# Design review: a minibinder against a flavodoxin-like domain

## The starting design and how it sat

The starting design was a helical minibinder of 91 residues, directed against a flavodoxin-like domain-containing protein.

Target sequence: MKTLVTYMTQTGNTKKIAEAIYGEITGEKDVKDIEDVSNLEGYDLVFVGFPVLQFNIPEKVSNFVKENVAGKNIAFFMTHAVPEGFEAIHSWTGSCKDIAASGNYLGTFECQGELAQPVIDMLLESDDPQMKEFGEMGPSTKGQPDESRVQKAREFAKEIQAKVQ

Starting binder sequence: MSAEETLVRFIMDREGVSEEEARKLAEAAIEIYEEYLRRNGDDAPIDAELVERIMREVFGREVDPEVVRRVLGGRGSSKKDFVAFMMWVMQ

This is the structural model for those sequences.
Amino acid sequence: MKTLVTYMTQTGNTKKIAEAIYGEITGEKDVKDIEDVSNLEGYDLVFVGFPVLQFNIPEKVSNFVKENVAGKNIAFFMTHAVPEGFEAIHSWTGSCKDIAASGNYLGTFECQGELAQPVIDMLLESDDPQMKEFGEMGPSTKGQPDESRVQKAREFAKEIQAKVQ
Amino acid sequence: MSAEETLVRFIMDREGVSEEEARKLAEAAIEIYEEYLRRNGDDAPIDAELVERIMREVFGREVDPEVVRRVLGGRGSSKKDFVAFMMWVMQ
């Protein structure tokens, strides 16, 4: 069993989760920025991580997975800037399963990252109470993913690895 | 700072473009929004299909309007709300 943990990251938040997952994997393993991975040959289990960008899975990630996942065990991890429990998260986890259709999809870990300060500031000025409520939740996103989310990522890594052992 | 100027600065940062180019993009987005208001009324709530159209036509980016709707939830109707939500989607 050889495992790859690969990721796309913009601010380091997704890399932080990738490193936590990598630390929990036993056996032969690599961790790489997705730009340094041309294919999945030699790996039996792959974790693919990304930030949600423009409310989507990044096209680079989607294309990489569709092109390479056939016959592989695959799990995803993602960071996003929406409140916990939002239905949009289910759309993204469903998309992960769909793009992994030719492989063995094992699950998706998600956690909140930071909401950009200009977005928070503008939402807080809204006269719409529900838009303002989104702005009021923004400060709690500072410092995410925190150690609690990192620990949940480690637990996810153990769960996924147990599924293939 | 006005909603429009805030959007211009956000586009400069996120798209890595000059202020001149960011203004063209912001103005294009706002014009589509103002056309939407002319058809639907000055109080029209922000519409997920409007956001999808702007992302596709102005920014060359695909976004699923069902995902947008799940986040937006029928909220917001002012130009400030529109700009805030556009910036959130662009993040």

All structures and binding effects described here were computed, and none was measured in a laboratory.

Binder helix 5 supplied much of the interface. Its W88 sat in a hydrophobic pocket lined by target F55, V82, L115, V119, L123 and F134. Binder helix 1 leaned on target P118, V119 and M122, while helix 4 lay against target F55 and the helix bearing E87 to W92. The binder loop after helix 4 reached target D128 and Q130.

Each candidate was made from the best design so far, called the reference, and compared with it. All changes were to the binder.

## Helix 5 and its neighbours

The first candidate combined W88->Y and M90->S. Besides filling the pocket, W88 had hydrogen-bonded to the backbone of target A81, and the M90 backbone to target Q54. The predicted outcome was a large loss against the reference. The binder could not be placed reliably on the target, so no contacts explained the result. Burying a tyrosine hydroxyl may have been costly, but the serine could also have contributed.

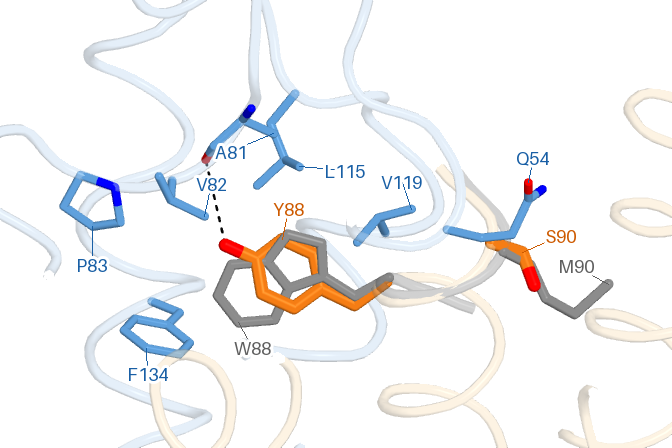
W88->Y and M90->S near target Q54, A81, L115 and F134, with old side chains gray, new ones orange and target residues blue. Throughout, dashed lines are the polar contacts of just the one model drawn; the text follows the consensus of the predictions, so the two can differ.

R14->K came with M90->L. R14 had only grazed target A116, and M90 had its backbone bond to target Q54. Modelled binding was about as strong as in the reference, which was retained. K14 hydrogen-bonded to target Q10, L90 preserved the backbone bond, and binder F85 shifted from target F55 to M131. Methionine itself seemed dispensable at position 90.

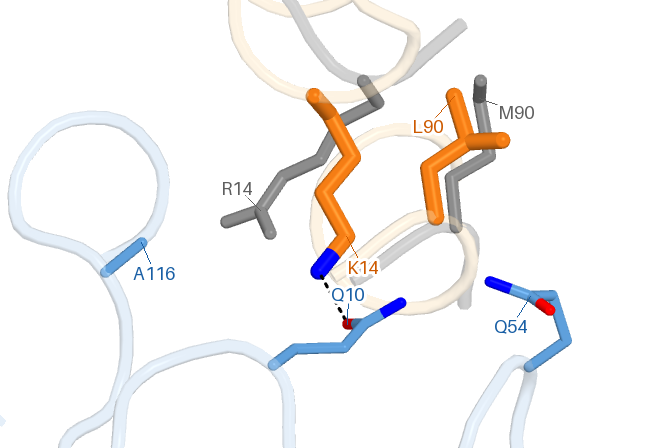
M90->L and R14->K with target Q10, Q54 and A116.

V89->L altered a residue resting against target F55. It was predicted to reduce affinity and was dropped. L89 touched both target Q54 and F55, but binder W88 lost target L123 and binder M90 lost its bond to Q54. The longer side chain may have nudged helix 5 out of position.

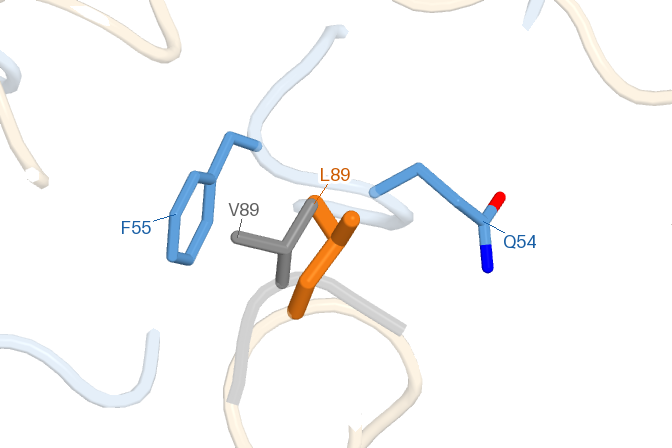
V89->L beside target Q54 and F55.

The next candidate paired K80->V with V89->I. K80 had touched target M122 and formed a salt bridge with E125, while V89 lay on target F55. Predicted affinity came out about level, and the reference stood. V80 touched both former partners without the salt bridge, and I89 met target Q54 and F55. The same neighbouring contacts disappeared as with leucine, so their loss alone did not explain that earlier result. Isoleucine's valine-like branching may have fitted better, or V80 may have offset a cost.

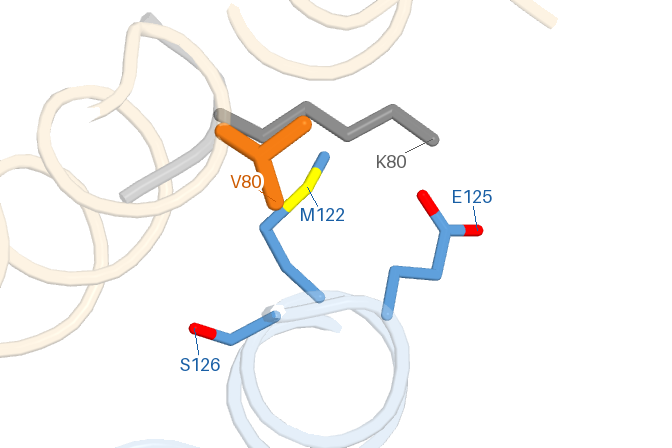
K80->V with target M122, E125 and S126.

D81->F was tried with M87->E. D81 had hydrogen-bonded to target S126 and touched M131, close to the like charge of D128. M87 had covered target P118, V119 and M122. Together the changes severely impaired predicted binding, and no dependable arrangement of the complex emerged. A charge on that nonpolar patch and a bulky ring beside the target loop were both plausible causes.

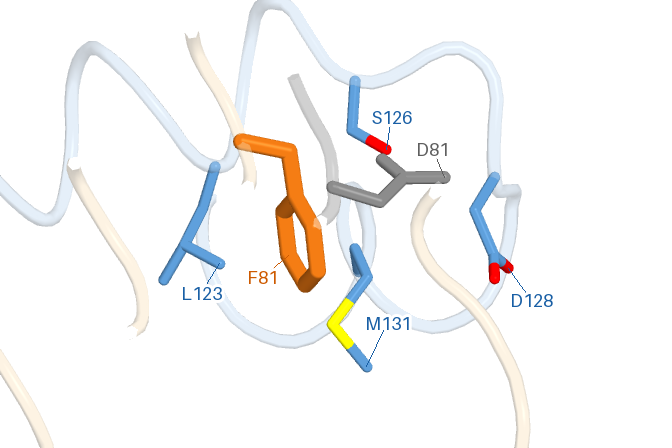
D81->F among target L123, S126, D128 and M131.

R61->Y and D81->M replaced an arginine that skimmed target Q54 and the aspartate bonded to target S126. The computed verdict was detrimental. Y61 lay against target Q54 and M81 against target S126 and M131, but the S126 hydrogen bond was gone, as was the bond from binder G76 to target D128. Removing the charge repulsion may not have repaid those polar contacts, although the tyrosine's share was unknown.

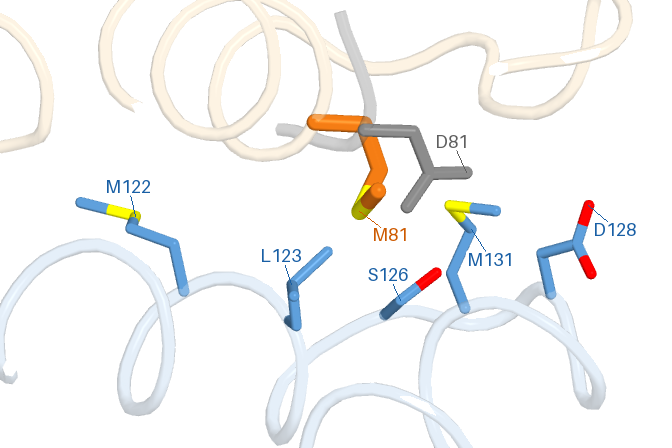
D81->M with target M122, L123, S126, D128 and M131.

## Helix 4 and the hydrophobic pocket

V71->M was combined with R75->V. V71 had touched target F55, while R75 had hydrogen-bonded to target Q130 and stretched along M131 and F134. Relative to the reference, the prediction was a loss. M71 extended to target V82 and F86, V75 kept only target M131, and binder W88 lost its contacts with target A81 and V82. The methionine may have crowded the tryptophan, or the arginine's reach may have been missed.

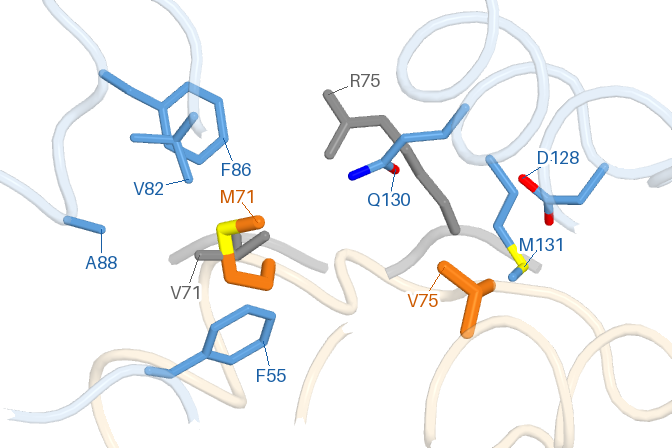
V71->M and R75->V with target F55, V82, F86, Q130 and M131.

D81->T and W88->F changed the aspartate beside target S126 and D128 and the tryptophan in the pocket. Modelled binding was stronger, and this candidate became the reference. T81 kept the bond to target S126 and added bonds to the side chain and backbone of D127. F88 lacked the tryptophan's hydrogen bond but nestled among target F55, A81, L115, V119, M131 and F134. The backbones of binder R70 and V71 took over target Q130 from binder R75. A small neutral hydroxyl probably suited the acidic loop, and a plain ring the pocket, but neither change was tested alone.

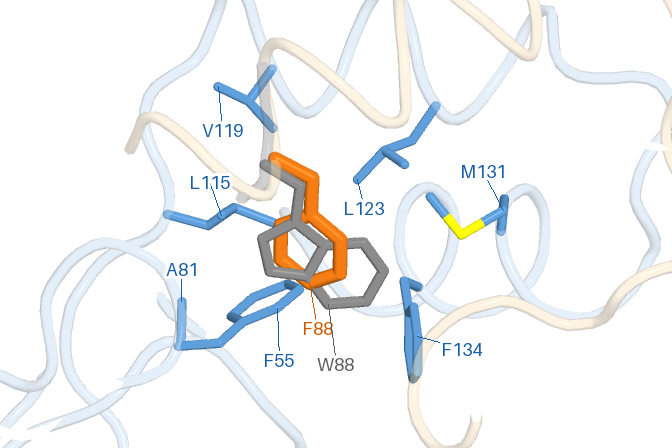
W88->F among target F55, A81, L115, V119, M131 and F134.

R70->M replaced an arginine that touched target E87 and hydrogen-bonded to S91. The change enhanced predicted affinity and was carried forward. M70 lay along target E87, A88 and S91 and kept the backbone bond to target Q130. Nonpolar contact with this helix was apparently worth more than a hydrogen bond from a flexible, charged side chain.

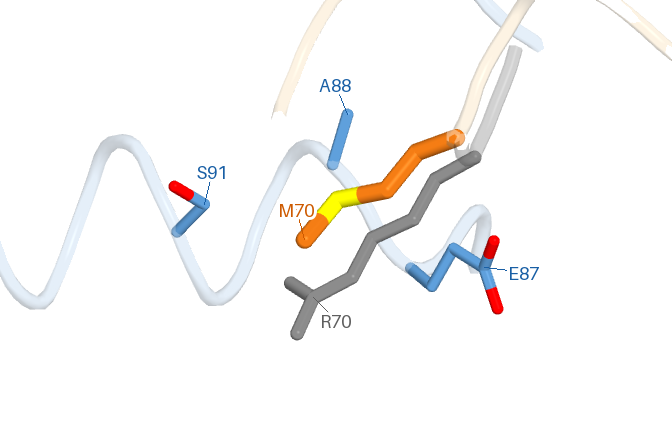
R70->M beside target E87, A88 and S91.

R61->K came with V67->A. In the reference, R61 now rested on target Q54, and V67 on target F55 and W92. Predicted affinity went up, and both changes were kept. K61 still met Q54, A67 touched only W92, and binder D64 gained contact with target N56 and a hydrogen bond to S91. The smaller alanine may have let the adjoining loop settle closer, though the lysine could have contributed.

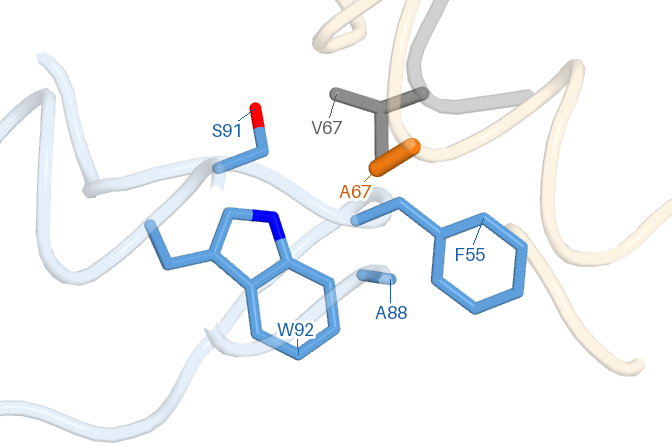
V67->A with target F55, A88, S91 and W92.

## The binder loops and adjoining helix positions

D64->M and T81->Y replaced polar residues. D64 had touched target N56 and W92 and bonded to S91, while T81 had bonded to target S126 and D127. Introducing the pair impaired predicted binding. M64 kept its neighbours without the hydrogen bond, and Y81 lay against target D128 and M131. Binder G76, S77 and S78 lost their backbone bonds to target D127 and D128, suggesting that the ring pushed the loops apart.

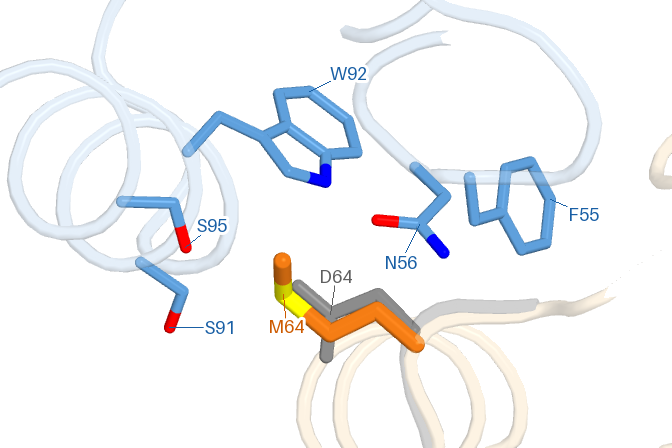
D64->M with target F55, N56, S91 and W92.

V63->L was paired with M87->V. V63 had touched target Q54, and M87 had spanned target P118, V119 and M122. The prediction judged the pair strongly detrimental. L63 still met Q54, but V87 fell short of P118. Binder K80 also lost target M122, and binder Q91 lost its bond to target E114 and its packing against A116. A short, branched residue at position 87 may have unseated helix 5, although its effect was not isolated.

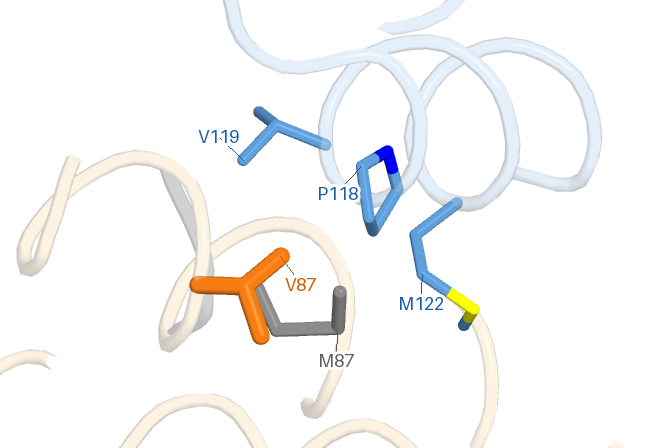
M87->V beside target P118, V119 and M122.

G73->Y and M90->H altered a glycine whose backbone bonded to target D128 and a methionine by then only brushing target Q54. The computed outcome was a large loss. Y73 engaged target Q130 and the H90 backbone bonded to Q54. However, binder M70 and V71 lost their bonds to Q130, and binder S77 its bond to target D127. The loop may have needed glycine's flexibility to align those backbone groups.

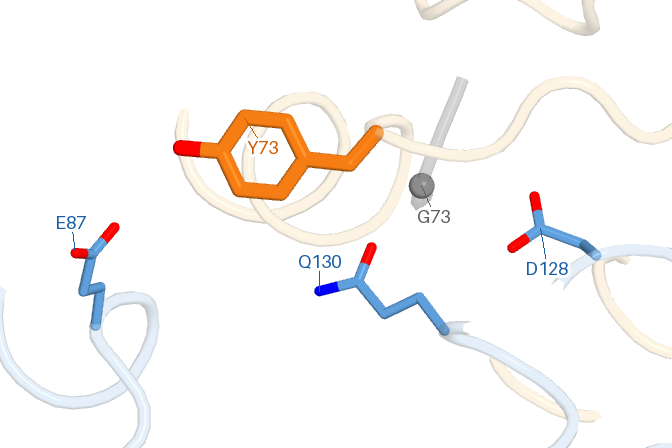
G73->Y with target E87, D128 and Q130.

S77->E was tried with F85->R. The S77 backbone had bonded to target D127, and F85 had bridged target F55 and M131. Modelled binding was weaker than in the reference. E77 sat near the like charge of target D128, R85 kept only M131, and binder R75, G76 and S78 lost their backbone bonds to the acidic loop. Both repulsion and the missing aromatic contact were likely costs.

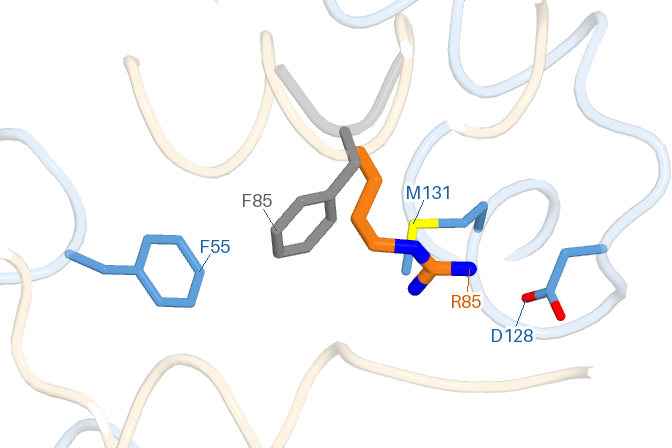
F85->R with target F55, D128 and M131.

## The surface around target V119

F10->L changed a helix 1 residue lying against target V119. It was predicted to lower affinity. L10 found no lasting partner, and binder T6 and K80 both lost target M122, although binder T81 gained packing against target S126. The ring's reach probably helped hold this edge of the binder in place.

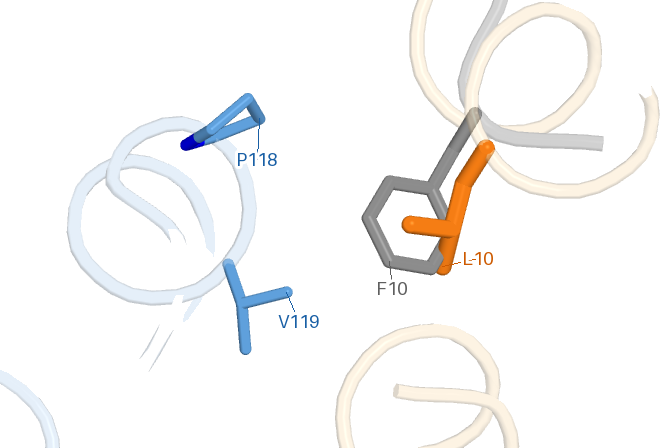
F10->L near target P118 and V119.

F88->V replaced the ring surrounded by target F55, A81, L115, V119, L123 and F134. Predicted affinity fell sharply, and the reference stood. V88 reached only F55, L123 and F134, while binder D64, F85 and Q91 each lost some packing. Valine was presumably too small to fill the pocket.

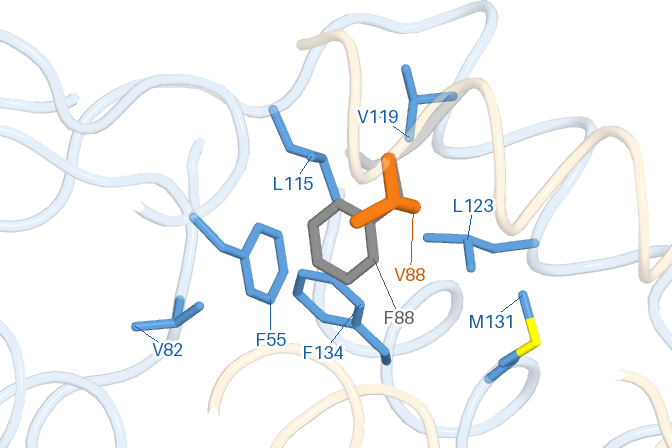
F88->V among target F55, L115, V119, L123 and F134.

## The resulting design and the target's preferences

The best design overall carried R61->K, V67->A, R70->M, D81->T and W88->F. It was predicted to bind far better than the starting design, and its interface was modelled with confidence.

Final binder sequence: MSAEETLVRFIMDREGVSEEEARKLAEAAIEIYEEYLRRNGDDAPIDAELVERIMREVFGKEVDPEAVRMVLGGRGSSKKTFVAFMMFVMQ

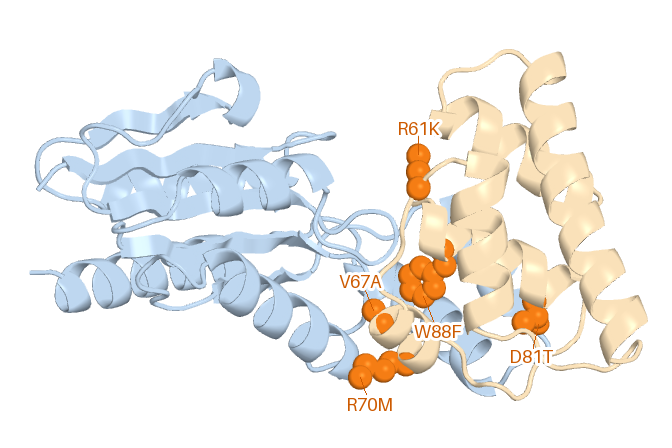
The final complex, with the target pale blue, the binder pale orange and side chains that differ from the start as orange spheres.

The predictions favored a hydrophobic centre on binder helix 5, with phenylalanine at position 88 filling the pocket between target F55, L115 and F134. Valine there was clearly inadequate. Around it they favored keeping binder F10 against target V119 and V89 against target F55, with leucine worse at both. Paired changes also supported keeping binder M87 and F85, and avoiding charge at either position.

On binder helix 4, the predictions favored methionine at 70 against target E87 and A88, and alanine at 67 alongside lysine at 61. Facing target S126 to D128, they favored a small, neutral hydrogen-bonding residue, threonine, at binder position 81, beside an undisturbed glycine-rich loop that bonded through its backbone. Candidates with bulky residues at 81 or 73, or an acid at 77, all fared worse in the predictions. Each carried a second change, so those cautions remained inferences.